# Fitting a Minibinder to a Nuclear Transport Factor 2 Family Protein

A site that mixes aromatic side chains with both acids and bases poses a double problem: a binder must cover the nonpolar surface while giving each nearby charge a suitable neighbor. The target here, a nuclear transport factor 2 family protein from Betaproteobacteria, presented such a site to an 84-residue minibinder.

Target sequence: MHQHDEVLAAIDAYCRGVYHGDIGLLRSVFDPRAQLFAEVRGQAYFRPLDDYLAVVAGRASPASLGQAFAMKPLHIEITGEIAFAKVHCPMFDFHYIDYLSFVRQEGQWKIVNKTFTDVPVAQDRPAPLT

Starting binder sequence: MFTEEEIEFIKELAKNAGPGLREALEKLLEKIEEEGESKEDIRDDPGFVKHFSTEQQLLIFRAFEENEAPEELQNAIDFALFEH

Modelled complex:
Amino acid sequence: MHQHDEVLAAIDAYCRGVYHGDIGLLRSVFDPRAQLFAEVRGQAYFRPLDDYLAVVAGRASPASLGQAFAMKPLHIEITGEIAFAKVHCPMFDFHYIDYLSFVRQEGQWKIVNKTFTDVPVAQDRPAPLT
Amino acid sequence: MFTEEEIEFIKELAKNAGPGLREALEKLLEKIEEEGESKEDIRDDPGFVKHFSTEQQLLIFRAFEENEAPEELQNAIDFALFEH
């Protein structure tokens, strides 16, 4: 299996973990020391992984609320045993852009950082570049 | 901090709500008014979402959308309930 296919599989597991609220799946693709940083609609955000997973466990999943699955990678870079992915994660009125950083650990690609924001999408305007 | 306009919107919505939505909105008002939680407090609390069942989360989401909640109120509550 090519490294690109392995990273794609990890991204798919991440996206489906978020979409279904699947804590076991999310925990399998995140390094337990992972950190999540964001700026969303003017609000700064930080959670260590376990706090993030606690929220996901308690909130209604996108799947259970009837959202269609439309999460997809936009860009992937692999350099040796590290990788970066840019992922588009639509979630109701939020159009999240995730930057995921990976390290290959014991033959598996693990997310060590998730940095994200949402991009407001107007019907007749392009997404913001910042 | 939640503004008086935002708090009054929640109160008016609860006044006209059926029992399930009313209970959910009253829990939200308790966090905001009686416990004094700001938008930042709610955002930073990973346990906030657990005060609401998934059905209550859906009811709040739909009600805020259908009744055109003030933008900053809707952003704060939607982000807190449906964290990415």

All structures and effects on binding were computed, so they are plausible estimates rather than measurements. In each round, mutations were made in the parent sequence, meaning the best binder so far, and the mutant was compared with that parent.

## Round 1: p.Lys50Ser

Under p.Lys50Ser, the interface was predicted to become much stronger. Lys50, in binder helix 4, had only grazed target Ala54, and serine lay just as lightly against target Ala54 and Gly58. Elsewhere, hydrogen bonds to target Gln43 and Arg41 disappeared, and binder Glu65 came near the like charge of target Asp93. These contacts did not explain the gain. Ser50 was carried forward.

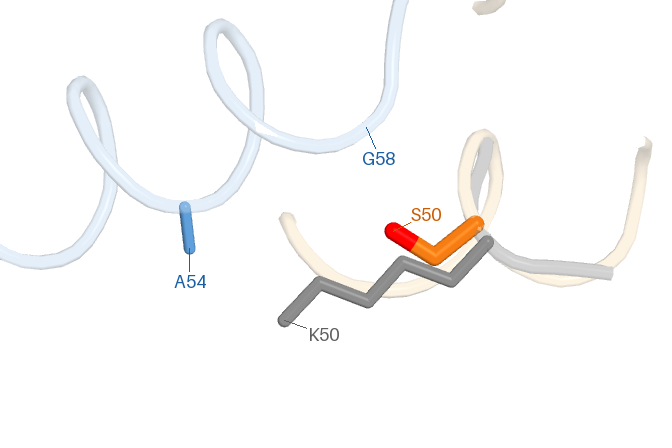
The p.Lys50Ser site beside target Ala54 and Gly58, with the old side chain gray, the new one orange and target residues blue. Throughout, dashed lines are the polar contacts of just the one model drawn; some don't hold up in repeat predictions, and the text doesn't count them.

## Round 2: p.Leu81Gln, p.Phe82Ile, p.His84Tyr

The mutant combining p.Leu81Gln, p.Phe82Ile and p.His84Tyr looked, in the prediction, like a long step backward. It could not be placed reliably on the target and was discarded. In the parent, the terminal His84 had nestled among target Cys89, Met91, Tyr96 and Phe116, hydrogen bonding to target Tyr14 and Asp98. Tyrosine is larger and lacks the ring nitrogens, so it may have fitted poorly. However, binder Phe82, which lay against target Phe92, and Leu81 were replaced too.

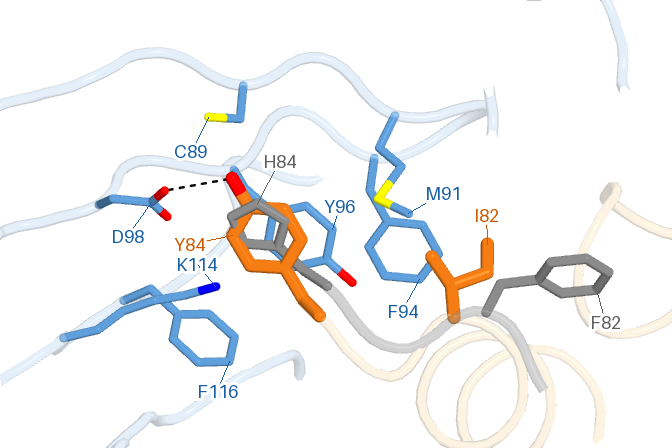
The p.His84Tyr and p.Phe82Ile sites with target Tyr96, Asp98, Lys114 and Phe116.

## Round 3: p.Val49Ala

Within the binder, p.Val49Ala sharply decreased predicted affinity. Val49, in helix 4, had covered target Val55, Gly58 and Arg59, whereas alanine reached only Arg59. Binder His84 also lost its packing against target Lys114. Removing two methyl groups probably loosened the fit in this background, and the parent sequence kept valine.

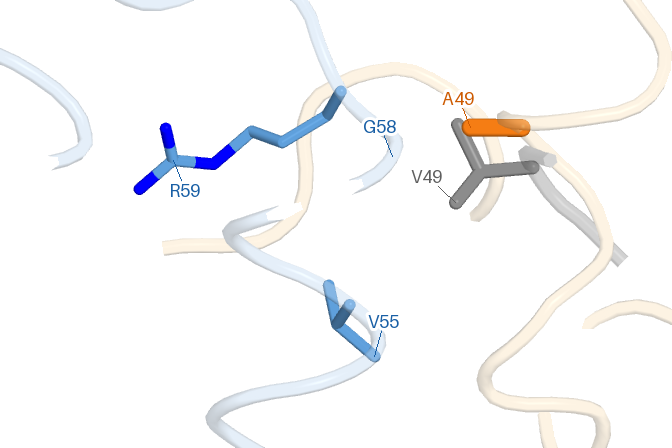
The p.Val49Ala site with target Val55, Gly58 and Arg59.

## Round 4: p.Val49Thr, p.Leu58Phe, p.Phe79Met

With p.Val49Thr, p.Leu58Phe and p.Phe79Met installed, the binder was expected to prove far inferior. Threonine resembles valine in shape but is more polar, and like alanine it retained only target Arg59. Binder Phe58 met target Leu65 as leucine had, while Met79 kept target Val40 and exchanged Tyr45 for Phe94. Lost packing at binder position 49 or 79 could have contributed, and none of the mutations was kept.

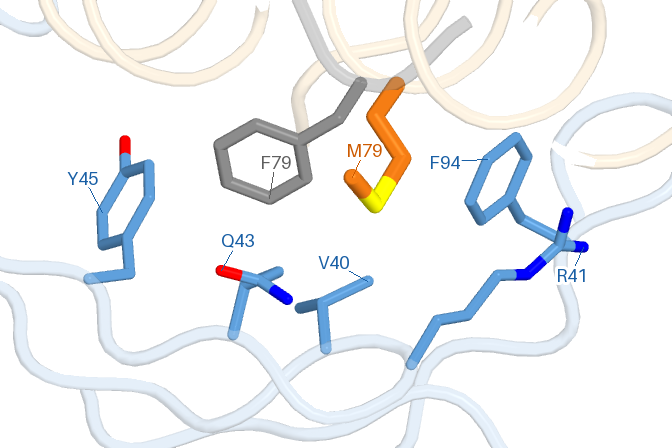
The p.Phe79Met site with target Val40, Tyr45 and Phe94.

## Round 5: p.Thr54Asp

When p.Thr54Asp was examined, the predicted call was greatly reduced binding. Both side chains rested on target Ala60 from binder helix 5, so the contacts offered no explanation. One possibility was the cost of partly shielding a carboxylate from water without a positive partner. Thr54 stayed.

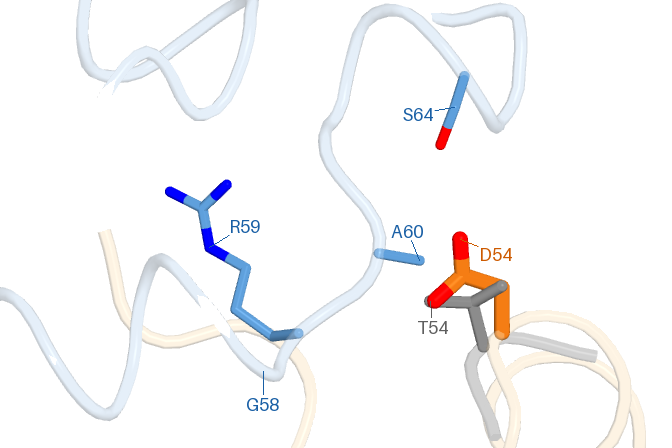
The p.Thr54Asp site with target Arg59, Ala60 and Ser64.

## Round 6: p.Pro46Asp, p.Thr54Glu, p.Ala76Leu

On this prediction, p.Pro46Asp, p.Thr54Glu and p.Ala76Leu together would have made binding much weaker. No dependable complex emerged, and the set was dropped. Binder Pro46 had lain against target Asp51, where another aspartate might have been repelled. Position 54 again received an acid, and Ala76, which had skimmed target Gln43, gained bulk. Their effects could not be separated.

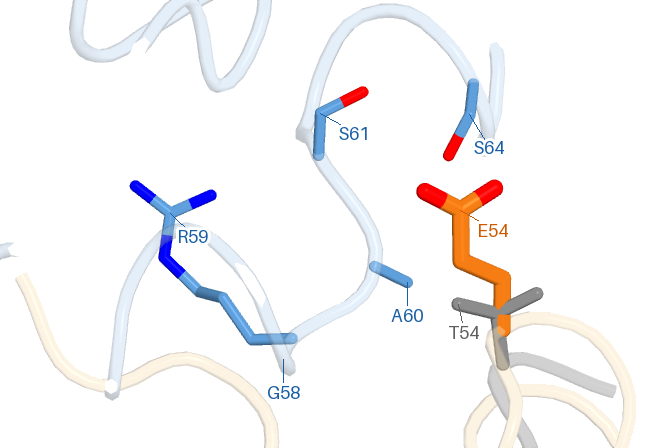
The p.Thr54Glu site with target Arg59, Ala60, Ser61 and Ser64.

## Round 7: p.Phe79Val

Under p.Phe79Val, the modelled interface became weaker. The ring of Phe79, in binder helix 6, had pressed against target Val40 and Tyr45. Valine only brushed these and target Arg41 and Gln43. Being nonpolar was apparently insufficient without the reach to cover this patch, so phenylalanine remained.

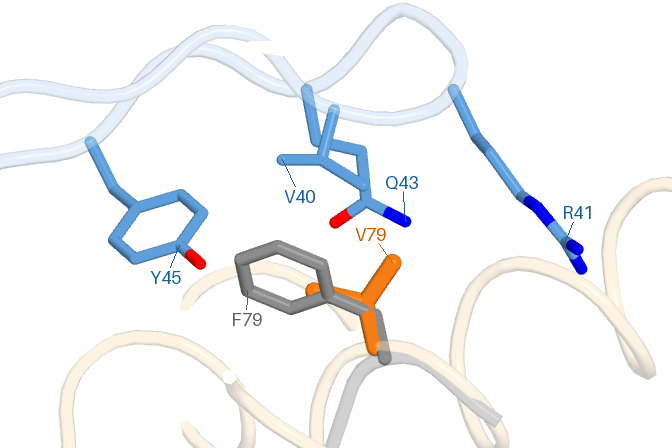
The p.Phe79Val site with target Val40, Arg41, Gln43 and Tyr45.

## Round 8: p.Arg43Phe, p.Asp45Glu, p.Thr54Leu

The mutant carrying p.Arg43Phe, p.Asp45Glu and p.Thr54Leu looked like a major setback for predicted binding. Its position on the target was too uncertain to interpret. Binder Arg43 had hydrogen bonded to the backbone of target Ala44, which a phenylalanine side chain cannot do. The larger residues replacing Asp45, near target Arg47, and Thr54, on target Ala60, may also have mattered. The parent sequence stood.

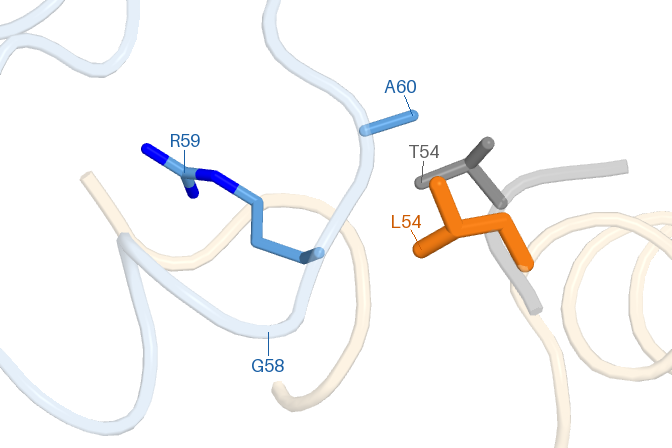
The p.Thr54Leu site with target Gly58, Arg59 and Ala60.

## Round 9: p.Asp44Tyr, p.Phe61Tyr, p.Glu65Met, p.Glu83Leu

Within the binder, p.Asp44Tyr, p.Phe61Tyr, p.Glu65Met and p.Glu83Leu greatly decreased computed affinity. Leu83 gave up glutamate's salt bridge to target Arg47 and hydrogen bond to target Tyr45. The new tyrosines hydrogen bonded to target Ala44 and Arg41, and Met65 removed a like charge near target Asp93. Nevertheless, the binder shifted, and its Pro46 and Val49 left target Asp51 and Val55, respectively. The new contacts seemingly failed to offset these losses, and the set was rejected.

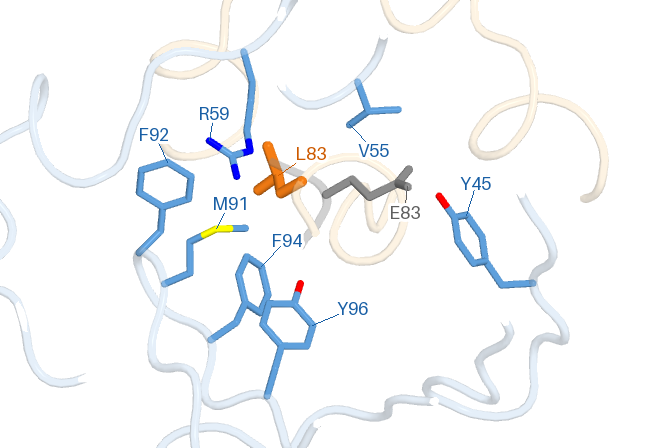
The p.Glu83Leu site with target Tyr45, Val55, Arg59 and Phe92.

## Round 10: p.Phe61Tyr, p.Glu65His, p.Phe79Gln, p.His84Tyr

With p.Phe61Tyr, p.Glu65His, p.Phe79Gln and p.His84Tyr installed, the binder was predicted to be far poorer. It found no trustworthy placement and was set aside. The first two mutations altered neighbors of target Asp93, while the others removed the phenyl ring on target Val40 and Tyr45 and the histidine bonded to target Asp98. The resemblance to round 2 cast suspicion on Tyr84, although neither round isolated it.

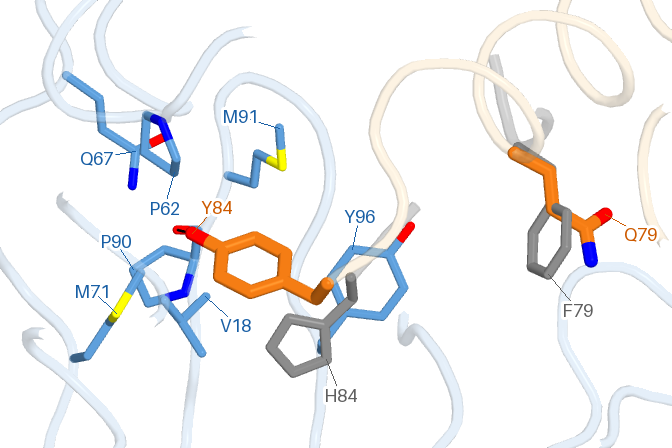
The p.His84Tyr and p.Phe79Gln sites with target Val18, Met91 and Tyr96.

## Round 11: p.Glu83Gln

For p.Glu83Gln, the predicted verdict was a large reduction in binding. Glutamine, in the binder's terminal loop, still touched target Val55 and kept the backbone hydrogen bond to target Arg59. However, the salt bridge with target Arg47 became an ordinary hydrogen bond, and contact with target Tyr45 vanished. A side chain of this size seemed to need its charge to repay the cost of leaving water. Glu83 was retained.

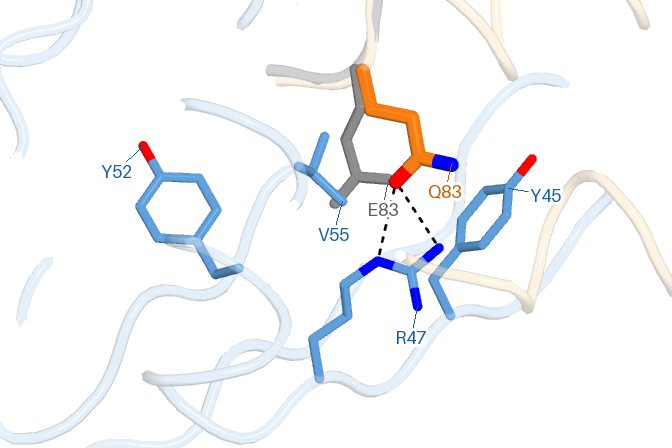
The p.Glu83Gln site with target Tyr45, Arg47, Tyr52 and Val55.

## Round 12: p.Val49Ala, p.Glu65Arg, p.Gln74Arg, p.Glu83Gly

On this prediction, p.Val49Ala, p.Glu65Arg, p.Gln74Arg and p.Glu83Gly would have made binding stronger, and all four entered the parent sequence. Binder Arg65 replaced a likely repulsion from target Asp93 with a salt bridge. Arg74, whose predecessor had no lasting contact, also paired with Asp93, despite approaching target Arg41. Binder Ala49 lost target Val55, and Gly83 kept only the backbone hydrogen bond to target Arg59.

Since p.Val49Ala alone had fared badly, the new salt bridges plausibly outweighed losses elsewhere. Glycine, unlike glutamine, also left no polar side chain to bury. No single mutation could be credited.

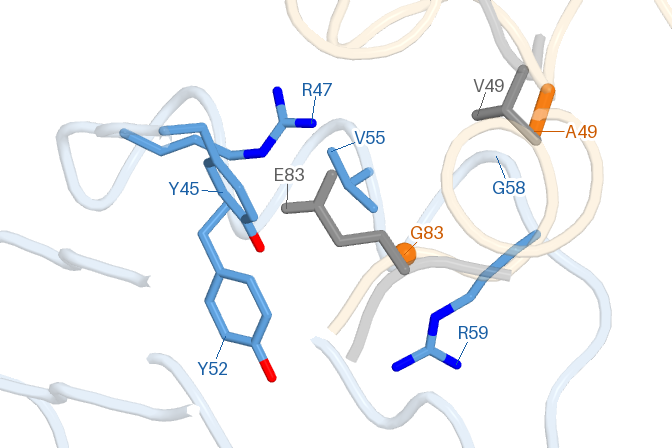
The p.Glu83Gly and p.Val49Ala sites with target Tyr45, Arg47, Val55 and Arg59.

## Round 13: p.Phe61Arg, p.Asn75Asp, p.Asp78Met

Under p.Phe61Arg, p.Asn75Asp and p.Asp78Met, the interface was predicted to become stronger. Binder Arg61 traded packing against target Phe92 for a salt bridge to target Asp93, and Asp75 converted a hydrogen bond with target Arg41 into a salt bridge. Met78 preserved contact with target Phe94 while removing an acid from beside Asp93. Better charge matching was the likely shared benefit, and all three were carried forward.

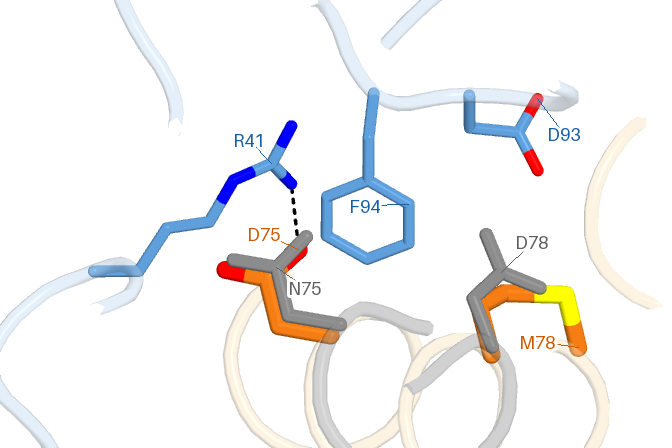
The p.Asn75Asp and p.Asp78Met sites with target Arg41, Asp93 and Phe94.

## Round 14: p.Asp45Glu, p.Asp75Trp, p.Gly83Asp

The p.Asp45Glu, p.Asp75Trp and p.Gly83Asp mutant looked much worse in the prediction and was not adopted. Binder Asp83 restored the bonds to target Tyr45 and Arg47 once made by glutamate, while Glu45 stayed at the margin. Trp75 lay against target Arg41 and Phe94 but forfeited the salt bridge to Arg41. That loss, or the indole's bulk, may have outweighed the recovered contacts, though a cost from replacing glycine was also possible.

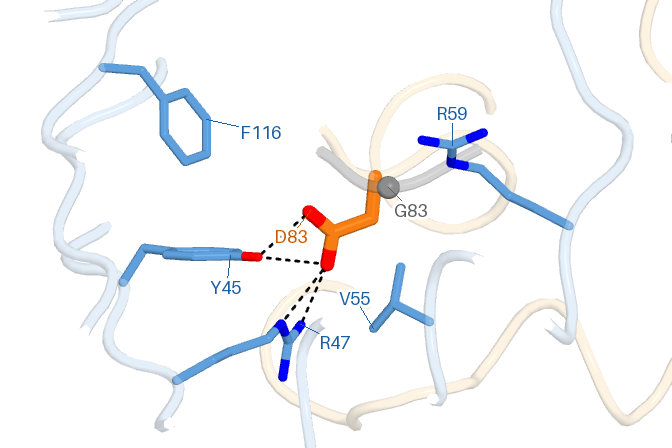
The p.Gly83Asp site with target Tyr45, Arg47, Val55 and Arg59.

## Round 15: p.Arg43Ala, p.Asp45His, p.Ala49Tyr, p.Ser50Glu

Within the binder, p.Arg43Ala, p.Asp45His, p.Ala49Tyr and p.Ser50Glu steeply lowered predicted affinity. Tyr49 gained packing and hydrogen bonds at target Ala54 and Val55, but Ala43 lost arginine's hydrogen bonds to target Gln43 and Ala44. Neither His45 nor Glu50 held a persistent contact. Removing binder Arg43 or the previously beneficial Ser50 could have explained the decline, and the parent sequence was unchanged.

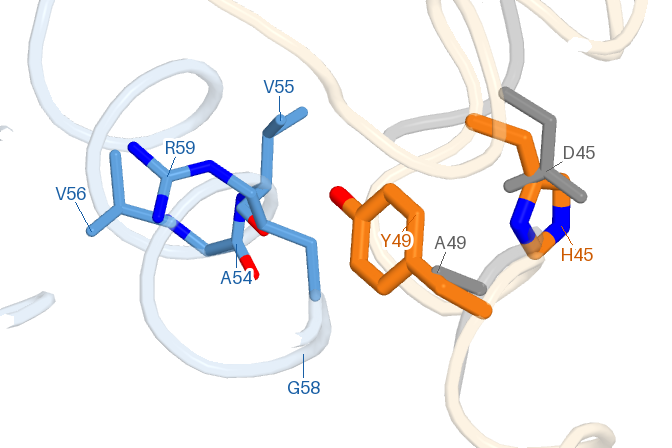
The p.Ala49Tyr and p.Asp45His sites with target Ala54, Val55 and Gly58.

## Round 16: p.Arg43Glu, p.Arg61Met, p.Phe79His

With p.Arg43Glu, p.Arg61Met and p.Phe79His installed, the binder was expected to prove inferior. Glu43 formed a salt bridge with target Arg41 but lost the hydrogen bonds to target Gln43 and Ala44. Met61 exchanged the salt bridge to target Asp93 for contact with target Leu65, and His79 hydrogen bonded to target Tyr96 but left Tyr45. These trades appeared unfavorable in sum, and none was kept.

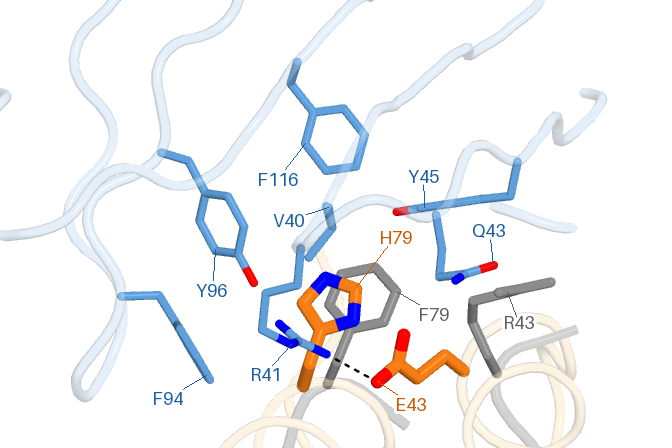
The p.Phe79His and p.Arg43Glu sites with target Val40, Arg41, Tyr45 and Tyr96.

## What the target wanted from a binder

The best design was that of round 13, predicted to bind far better than the start. It carried p.Val49Ala, p.Lys50Ser, p.Phe61Arg, p.Glu65Arg, p.Gln74Arg, p.Asn75Asp, p.Asp78Met and p.Glu83Gly.

Final binder sequence: MFTEEEIEFIKELAKNAGPGLREALEKLLEKIEEEGESKEDIRDDPGFASHFSTEQQLLIRRAFRENEAPEELRDAIMFALFGH

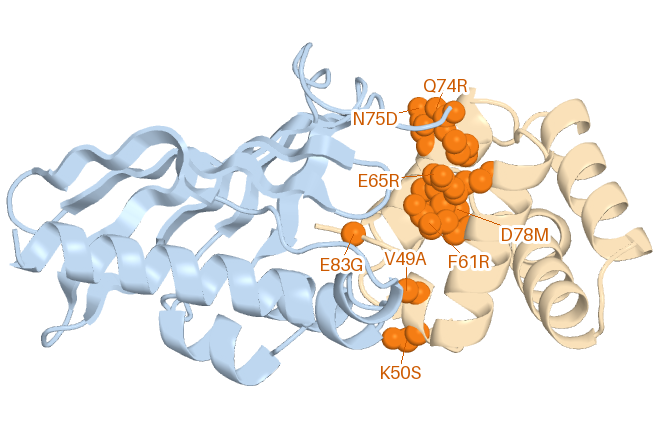
The whole final complex, with the target pale blue, the binder pale orange and side chains that differ from the start as orange spheres.

The predictions favored keeping binder His84 in the pocket around target Asp98 and Lys114, and a large nonpolar ring at binder position 79 against target Val40 and Tyr45. They also favored matched charges, although only in combined mutations: binder Arg61 and Arg65 facing target Asp93, binder Asp75 facing target Arg41, and neutral Met78 on target Phe94. Elsewhere in the binder, they preferred Ser50, Thr54 and a hydrogen-bonding Arg43, while the unmutated Gln57 bonded to the backbone of target Gly58 and Ala60.

In the binder, the predictions argued against an acid at position 54, a short side chain at 79, glutamine at 83 and, less directly, tyrosine at 84 or acids near target Asp93. Trimming positions 49 and 83 to alanine and glycine was favored only alongside new salt bridges to that aspartate.